Q: The target is an acylphosphatase-like domain-containing protein from Bacteria, and the sequence here may be only one domain of it. The binder is an antibody Fv, with each chain numbered sequentially from its first residue.
Target sequence: MHKCLIITFSVLSQDDFLRGFIQKNAAKFGLEGTAQFIEDGLVKIHACGAKDEVDNFLDLLHKSAAEKGLEDIEIEPFMKDRDFRGIFRVIGEE
Starting VH and VL: VH: EVQLQQSGPELEKPGASVKISCKASGYTQTVNIFNWVKQSNGKSLEWIGNIRLLTDRISYNQKFKGRATLTVDKSSSTAYMQLKSLTSEDSAVYYCARGEAYKVAFAYWGQGTTLTVSS VL: DIQMTQSPASLSASVGETVTITCRASKNVSIYLAWYQQKQGKSPQLLVYNADDLAEGVPSRFSGSGSGTQFSLKINSLQPEDFGSYYCQHSLEVPLTFGGGTKLEIK

Modelled complex:
């Protein structure tokens, strides 16, 4: 069974490097879903994939947190009830 | 290593209120959500609720809604659970608990706080 | 609320035996099921998350299995330190709920 998590964290800067980092690594781990860059520096990710790959992606985010000043990562499981079509997208591609 | 240190035992009378603290220290890769759990007579575990530090979202088990209040002091990494209108059925051990990294389970538990409510 | 029905409620076994504890959810919880061990007078300790992943430091004689509504914790070759109480818990949605527990005692 696949694992689906909503991952929320804050960032000091929502630059193109961070957007590319998320898209590249989510694709590398074969994840599907979306990343939304929200007001006040929040990023919300809906990620579904093989259990170990979702965990690897989260582990990568935690390792990057020390470098980028990310401390407040929240996770929440969800039941996949929509079709992401095997694609991971960053919404608001700025 | 992450540690959750809770406040000491409480003895109260029916109708009173109590506030239990849980101080987190030694952060590395933690999920920043404080959960509270009640254990009655070393048997049933009941989830009371949680407070999410990033989004400030608070969720309560319906059984405790209106009597339990969850708060946090982010500067000291200390969570609080207040329980009011106490009855003898509130006598229990209360735990705070947190997840770790990608685990949606409770990897870290406080040592527990014993509450005794008697007349 | 999702009800977690855990069985057996108590179990007597000898060192070296293999035991299995089961947990049934009233609703599909996917893989979002954890197992905890609690020794007398101590806080619970995480054994298994994601239904079948061992927490760090947990001996390989423990194994979790299942998905959806049916889950098991298996303990191979029981050791003296394995006696205590065991609880399952789902984490799909609030309220998070626990099974009623299994007290594992030495025979």
């Amino acid at each position: 069974m696949h694992k689906c998590l909503i991952i929320t964290f804050s960032v000091l800067s929502q630059d193109d490097f961070l957007r590319g980092f998320i898209q590249k690594n989510a694709a590398k781990f074969g994840l599907e879903g979306t990343a939304q860059f929200i007001e006040d520096g929040l990023v919300k990710i809906h990620a579904c994939g093989a259990k170990d790959e979702v965990d690897n992606f989260l582990d990568l985010l935690h390792k990057s947190a020390a470098e980028k000043g990310l401390e407040d990562i929240e996770i929440e499981p969800f039941m996949k009830d929509r079709d992401f079509r095997g694609i991971f997208r960053v919404i608001g591609e700025e | 290593e992450v540690q959750l240190q809770q406040s000491g035992p409480e003895l109260e009378k029916p109708g009173a209120s109590v506030k239990i603290s849980c101080k987190a220290s030694g952060y590395t890769q933690t999920v920043n959500i404080f959960n509270w759990v009640k254990q009655s007579n070393g048997k049933s575990l009941e989830w009371i609720g949680n407070i999410r530090l990033l989004t400030d979202r608070i969720s309560y088990n319906q059984k405790f809604k209106g009597r339990a209040t969850l708060t946090v002091d982010k500067s000291s990494s200390t969570a609080y659970m207040q329980l009011k209108s106490l009855t003898s059925e509130d006598s229990a051990v209360y735990y705070c608990a947190r997840g770790e990294a990608y685990k949606v389970a409770f990897a870290y538990w406080g040592q527990g706080t014993t509450l005794t409510v008697s007349s | 609320d999702i009800q977690m029905t855990q069985s057996p409620a108590s179990l007597s076994a000898s060192v070296g035996e293999t035991v299995t504890i089961t947990c049934r959810a009233s609703k599909n919880v996917s893989i979002y099921l954890a197992w905890y061990q609690q020794k007398q007078g101590k806080s619970p300790q995480l054994l298994v998350y994601n239904a079948d992943d061992l927490a760090e430091g947990v001996p390989s004689r423990f194994s979790g299995s299942g998905s959806g509504t049916q889950f098991s914790l298996k303990i191979n070759s029981l050791q003296p330190e394995d006696f205590g109480s065991y609880y399952c818990q789902h984490s799909l949605e609030v309220p998070l709920t626990f099974g009623g527990g299994t007290k594992l005692e030495i025979k």
How does this starting design sit on the target?

A: In the model, VH covers the target strand running from Glu74 to Pro77 and the nearby helix carrying Leu58 and His62. VH Leu54 reaches into a patch formed by target Thr8, Phe9, Leu42, Asp72 and Glu74, while VH Arg52 and Arg57 face the acidic Glu74 and Glu76. VL covers the target's first strand, Lys51 and Met79. Its Tyr32 lies against Lys3 and Pro77, and its Asp52 and Asp53 pair with Lys51. The structures are computational models, and the effects of the mutations are likewise computed from scores of the interface, not measured by experiment.

Q: Take the VL variant Y32V/N50Q/D52E first. How does it compare with this baseline?

A: It scores below the baseline, which stays unchanged. Tyr32 touches target Lys3 and Pro77 and hydrogen-bonds to the backbone of Cys4; Val32 keeps only Pro77. Gln50 preserves Asn50's contacts with Lys3 and Asp55, and Glu52 keeps the salt bridge to Lys51 while adding Met1. Over on VH, Thr55 loses its hydrogen bonds to Glu74. The smaller valine probably covers less of the strand, though the variant doesn't isolate its effect.

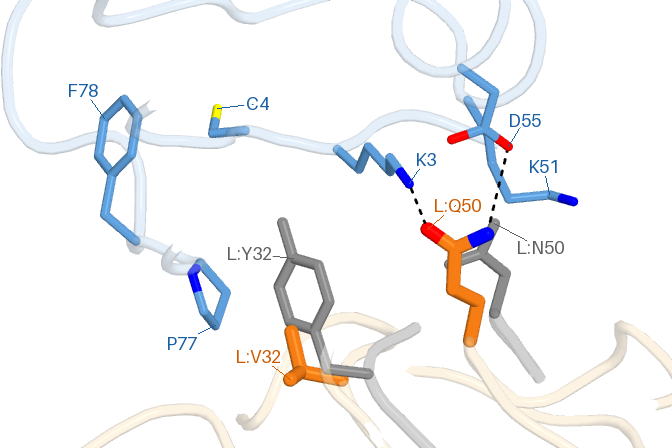
VL Y32V and N50Q beside target Lys3, Cys4, Lys51, Asp55, Pro77 and Phe78, with the old side chains gray, the new ones orange and the target blue. These views use one predicted model apiece and draw its polar contacts as dashes; the description keeps to bonds found in a majority of the models.

Q: What about VH L54I/Y102R combined with VL N50Y/D53S?

A: This one is predicted to bind worse, so none of its mutations is kept. VH Ile54 still meets target Asp72 and Glu74 but gives up Thr8, Phe9 and Leu42. VH Arg102 exchanges Tyr102's contact with Leu58 for a salt bridge to Asp59. In VL, Tyr50 retains Lys3 but not Lys51 or Asp55, and Ser53 has a hydrogen bond to Lys51 where Asp53 has a salt bridge. Isoleucine's different branching may suit the Leu54 patch less well, but the loss can't be assigned to one mutation.

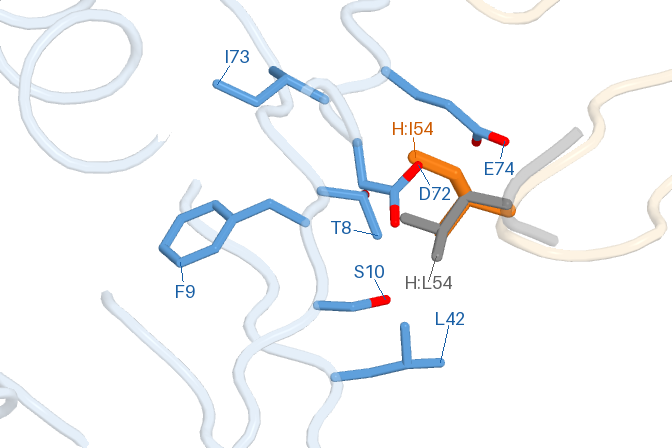
VH L54I beside target Thr8, Phe9, Ser10, Leu42, Asp72, Ile73 and Glu74.

Q: And VH Y102S on its own?

A: Predicted binding is stronger, and Y102S joins the baseline. Tyr102 rests against target Leu58. Ser102 still meets Leu58, and also touches and hydrogen-bonds to Asp55, while its backbone bonds to Lys3. Nearby, VH Arg52 gains a salt bridge to Glu76. A small polar side chain appears to suit this polar, charged neighborhood better than a bulky ring, and here the mutation stands alone.

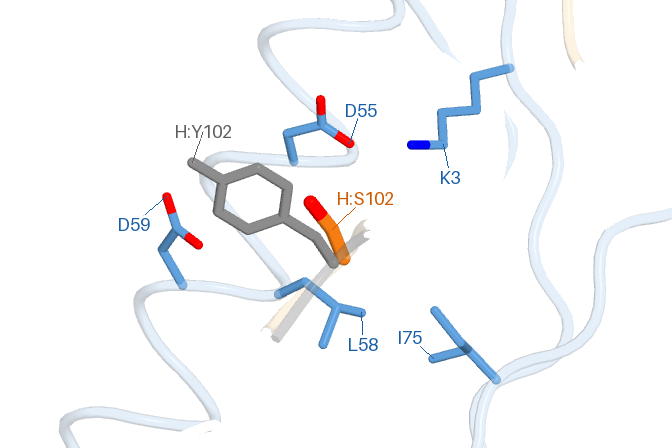
VH Y102S beside target Lys3, Asp55, Leu58, Asp59 and Ile75.

Q: With Ser102 in place, how does VH R52K with VL I31V/S91E fare?

A: It underperforms the baseline in silico and isn't adopted. VH Lys52 keeps the salt bridge to target Glu76 but loses Arg52's contact with Glu74 and its hydrogen bond to the backbone of Ile75. VL Val31 holds on to Met1, Lys3 and Lys51, and Glu91 only grazes Pro77, as Ser91 does. VH Ser102 trades its bonds to Lys3 and Asp55 for one to Asp59. The contacts don't show which mutation is responsible.

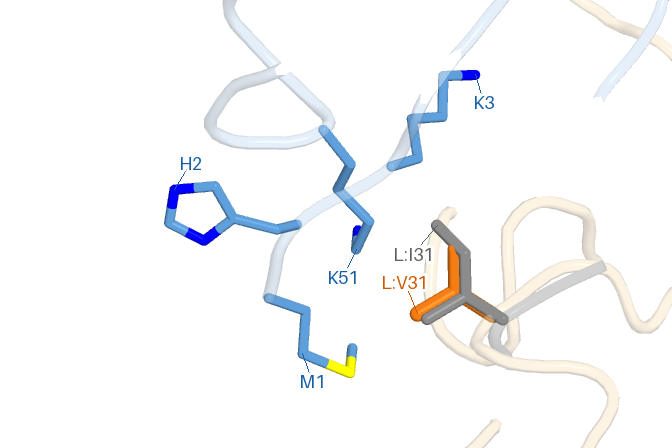
VL I31V beside target Met1, His2, Lys3 and Lys51.

Q: Now a single mutation, VH L54W?

A: Trp54 is predicted to be damaging, and Leu54 stays. Leucine touches target Thr8, Phe9, Leu42, Asp72 and Glu74, with a backbone hydrogen bond to Glu74; tryptophan retains only Asp72. The neighboring VH Asn32 also loses its bonds to Asp72 and Ile73, and Arg52 gains a salt bridge to Glu74 while losing its bond to Ile75. The likeliest reason is size: the indole is too bulky for the space leucine occupies.

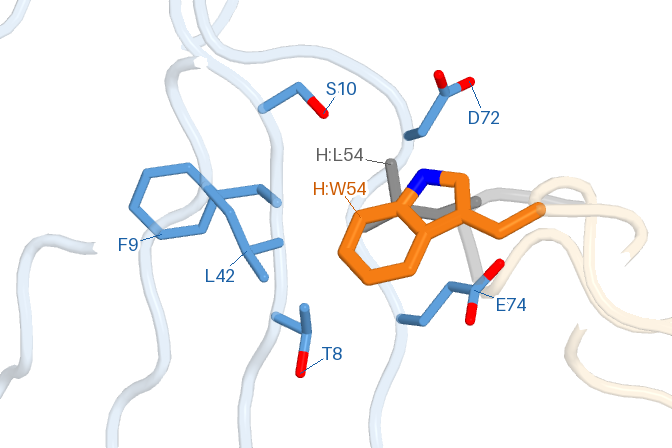
VH L54W beside target Thr8, Phe9, Ser10, Leu42, Asp72 and Glu74.

Q: How about VH Q29P/A101S together with VL D52A?

A: Predicted binding is weaker, and the baseline stands. VH Pro29 leaves target His62 and only skims Asp72 and Ile73, although Thr30 moves onto His62. VH Ser101 gains a hydrogen bond to Asp59, whereas Ala101 makes only marginal contacts. VL Ala52 touches nothing steadily, so Asp52's salt bridge to Lys51 is gone. VH Asn32 and Val104 also lose contacts with Ile73 and Ile75. The damage is spread out, and its main source can't be identified.

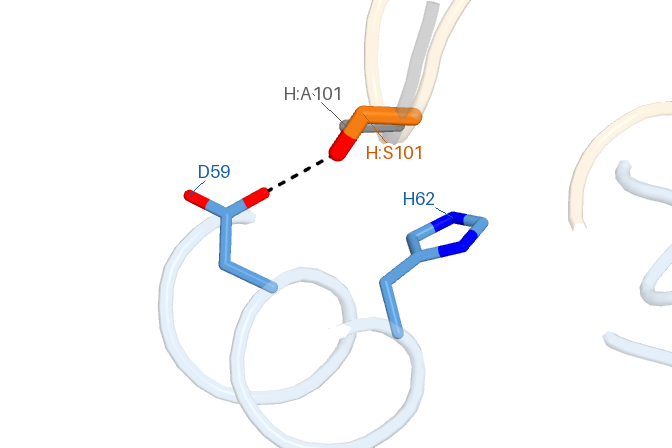
VH A101S beside target Asp59 and His62.

Q: At that same VH position, what does A101K do alone?

A: It is predicted to be tolerated, scoring about level with the baseline, and it isn't carried forward. Ala101 lies at the margin of target Leu58, Asp59, His62 and Ile75, while Lys101 settles against His62. The longer side chain finds a surface to rest on, but that contact alone brings no predicted gain.

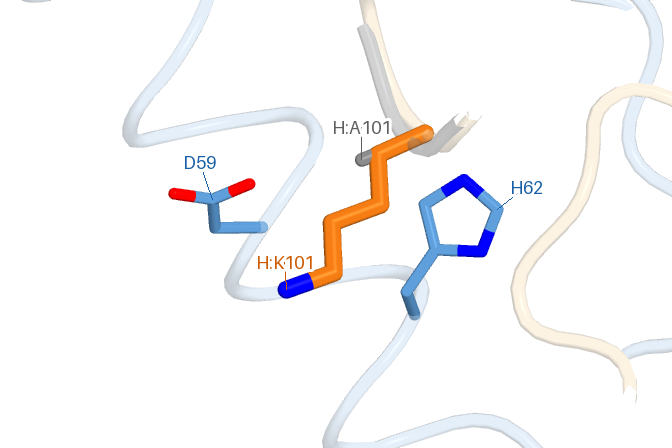
VH A101K beside target Asp59 and His62.

Q: And VH R52K, this time without companions?

A: It makes practically no difference, and Arg52 remains in the baseline. Lys52 still touches target Glu74 and keeps the salt bridge to Glu76; only the hydrogen bond to the backbone of Ile75 disappears. Both side chains are positively charged, which probably matters more here than arginine's extra bond.

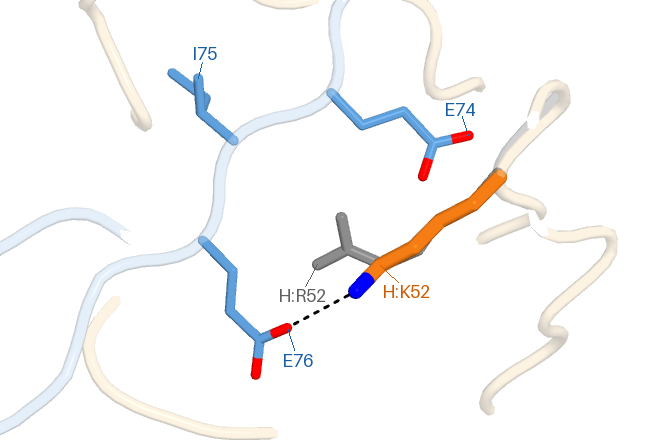
VH R52K beside target Glu74, Ile75 and Glu76.

Q: What happens with VH L54Y plus VL D52G/L92I?

A: This variant scores far below the baseline and is dropped. VH Tyr54 keeps target Asp72 but loses the rest of leucine's patch, and Asn32 again loses its bonds to Asp72 and Ile73. VL Gly52 has no side chain to pair with Lys51, though Asp53 now rests against that lysine. VL Ile92 touches Phe78 as well as Met79. Tyrosine's bulk may be part of the problem, but the three mutations aren't separated.

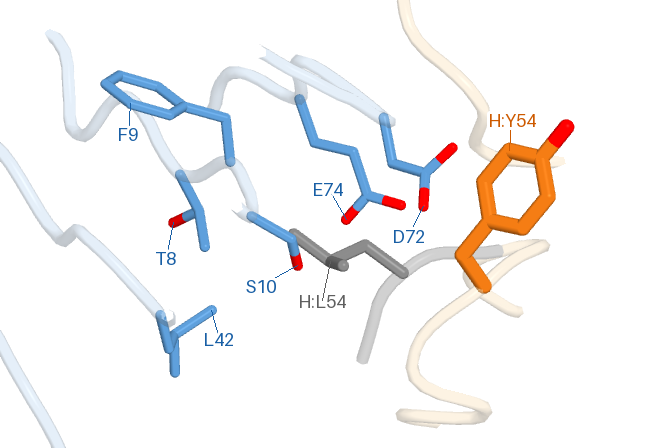
VH L54Y beside target Thr8, Phe9, Ser10, Leu42, Asp72 and Glu74.

Q: Next, VH L53I with VL I31H/D52S?

A: It is predicted to bind much worse, and the baseline doesn't change. The model doesn't settle on a reliable placement for this variant, so its new contacts can't be read. What is at stake is clear from the baseline: VH Leu53's backbone bond to target Glu74, VL Ile31's contacts with Met1, Lys3 and Lys51, and VL Asp52's salt bridge to Lys51. Which loss matters most remains open.

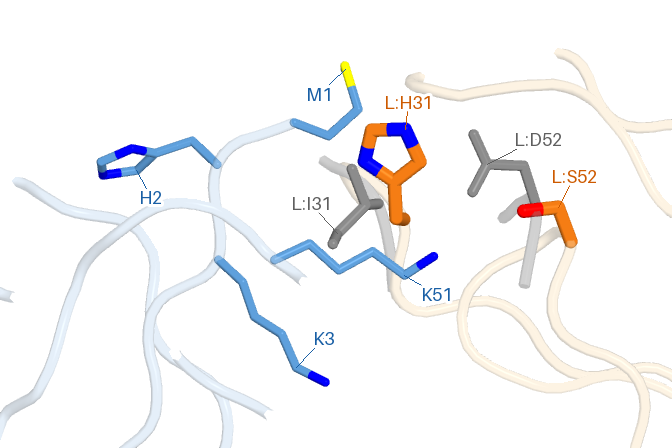
VL I31H and D52S beside target Met1, His2, Lys3 and Lys51.

Q: How does VH A101K/K103H with VL Y32F compare?

A: It outperforms the baseline in silico, and all three mutations are carried forward. VH Lys101 rests on target His62 and adds a backbone hydrogen bond to it. VH His103 merely brushes Ile75, as Lys103 does. VL Phe32 gives up Tyr32's bond to Cys4 but keeps Lys3 and Pro77 and adds Leu5. VL Leu92 also reaches Phe78, while VH Arg52 shifts its salt bridge from Glu76 to Glu74. Since A101K alone is neutral, the gain may come from its partners or from the combination; phenylalanine's nonpolar ring suits Leu5 and Pro77.

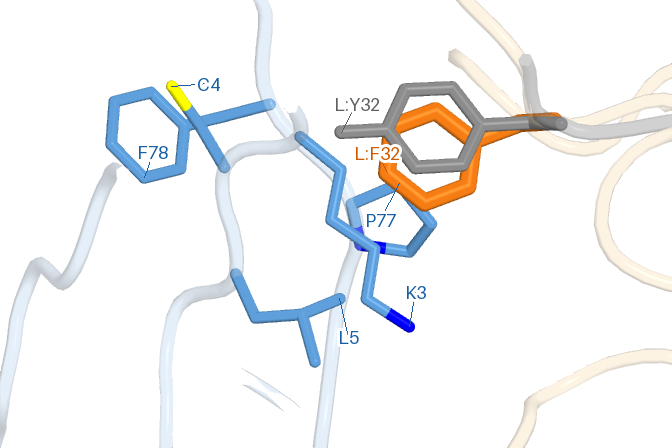
VL Y32F beside target Lys3, Cys4, Leu5, Pro77 and Phe78.

Q: Against that new baseline, what about VH Q29N/L54Y with VL S30P/S91N?

A: It scores below the baseline, so all four are left out. VH Asn29 loses even Gln29's slight touch on target His62. VH Tyr54 is reduced to a marginal contact with Asp72, and Asn32 loses its bond there too. VL Pro30 sits more firmly on Met79, while Asn91 changes little at Pro77. Tyrosine again fails to fill leucine's patch, probably because of its larger ring, though its share of the loss is unproven.

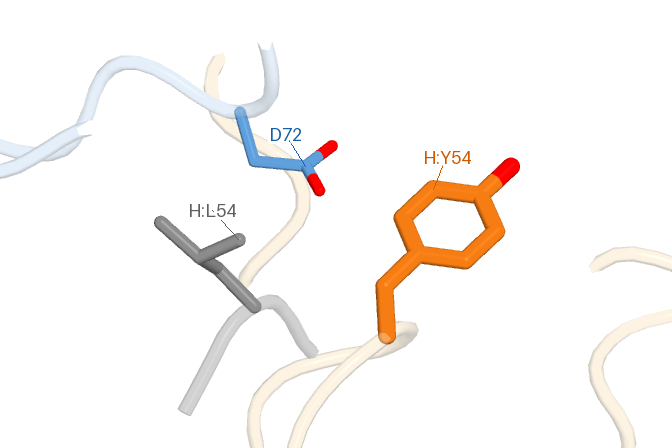
VH L54Y beside target Asp72, with the old binder laid onto the new pose.

Q: And VH T55Q with VL F32E/D52V?

A: The result is roughly even with the baseline, and none of the three is kept. VH Gln55 preserves the hydrogen bond to target Glu74 and adds Thr8. VL Glu32 keeps Pro77 but loses Lys3 and Leu5. VL Val52 gives up the salt bridge to Lys51 and touches Met1 instead. Ser30 gains a bond to the backbone of His2. Gains and losses may offset each other, so this doesn't show that each mutation is harmless.

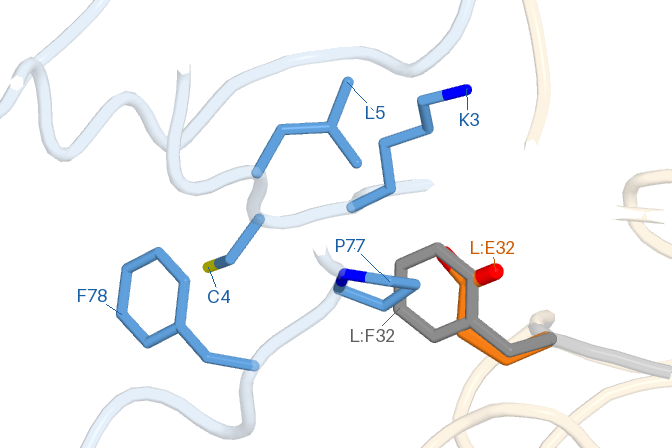
VL F32E beside target Lys3, Cys4, Leu5, Pro77 and Phe78.

Q: What about VH R57E/K101I/S102K with VL F32Y?

A: Predicted binding is far weaker, and the baseline holds. VH Glu57 loses Arg57's salt bridge to target Glu76. VH Ile101 still rests on His62 but lacks the backbone bond, and Lys102 forms a salt bridge to Asp59. VL Tyr32 regains the bond to Cys4 but loses Leu5. Placing a negative charge near acidic Glu74 and Glu76 is a plausible cause, though the mutations come together.

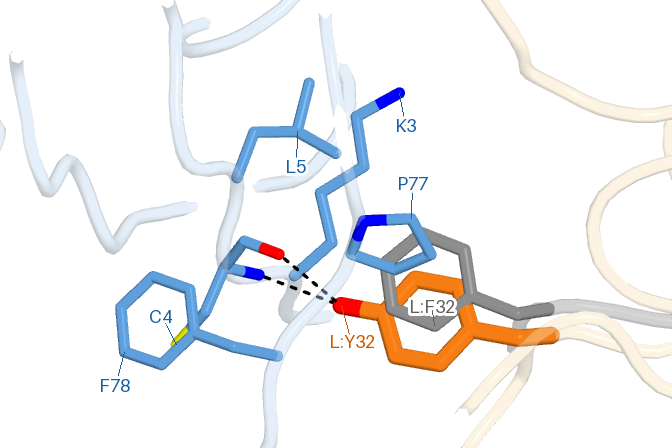
VL F32Y beside target Lys3, Cys4, Leu5, Pro77 and Phe78.

Q: Then VH T30Q/D56G/E100T with VL L96P?

A: This combination is predicted to be advantageous, and all four mutations enter the baseline. None of these positions has a steady contact with the target, before or after. Elsewhere, VH Arg57 gains a salt bridge to target Glu74, VL Ser30 settles on Met79 and VL Asp52 touches Met1, while VH Asn32 loses its bond to Asp72 and Arg52 its bond to Ile75. The contacts don't explain the improvement, and no single mutation can be credited.

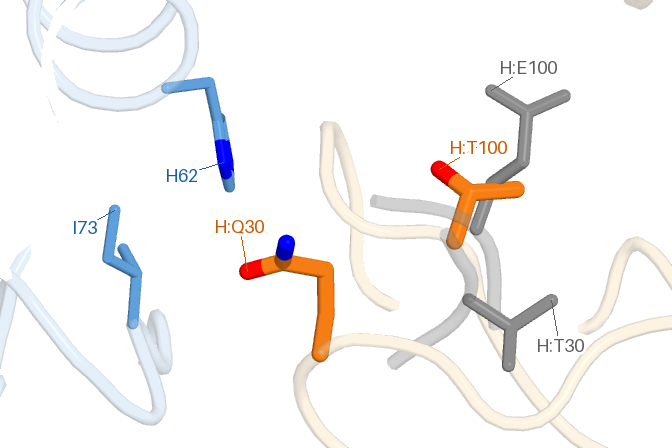
VH T30Q and E100T beside target His62 and Ile73, with the old binder laid onto the new pose.

Q: Which design is the overall best, and what does it carry?

A: It is this last one, predicted to bind far better than the starting design. It carries VH T30Q/D56G/E100T/A101K/Y102S/K103H and VL Y32F/L96P.
Final VH and VL: VH: EVQLQQSGPELEKPGASVKISCKASGYTQQVNIFNWVKQSNGKSLEWIGNIRLLTGRISYNQKFKGRATLTVDKSSSTAYMQLKSLTSEDSAVYYCARGTKSHVAFAYWGQGTTLTVSS VL: DIQMTQSPASLSASVGETVTITCRASKNVSIFLAWYQQKQGKSPQLLVYNADDLAEGVPSRFSGSGSGTQFSLKINSLQPEDFGSYYCQHSLEVPPTFGGGTKLEIK

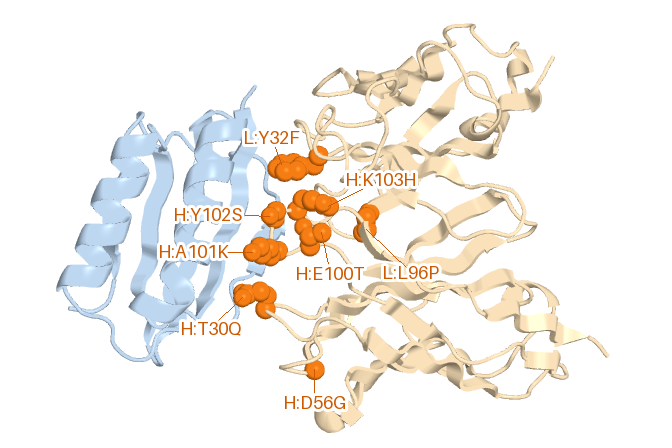
The whole final complex, with the target pale blue, the binder pale orange and the side chains that differ from the start shown as orange spheres.

Q: So what does this target want from a binder?

A: The predictions favor leucine at VH 54, facing the patch around target Phe9 and Leu42. Tryptophan alone is damaging there, and isoleucine and tyrosine appear only in losing combinations. Positive charge suits VH 52 and 57, opposite Glu74 and Glu76: lysine matches arginine at 52, while an acid at 57 is best avoided, though that evidence comes from a mixed variant. At VH 102, small, polar serine is clearly preferred to tyrosine. Lysine at VH 101 is tolerated alone and sits in the best design.

On VL, a flat nonpolar ring at 32 fits beside Lys3, Leu5 and Pro77, but the neutral result with glutamate in a combination leaves room for doubt. Ile31 and Leu92 supply nonpolar contacts, the latter against Phe78 and Met79. Acids at 52 and 53 complement Lys51. Losing the one at 52 often accompanies weaker predicted binding, yet the valine combination holds level, so it isn't strictly required. Finally, positions away from the interface deserve attention too, since changes there accompany a predicted gain that the contacts can't explain.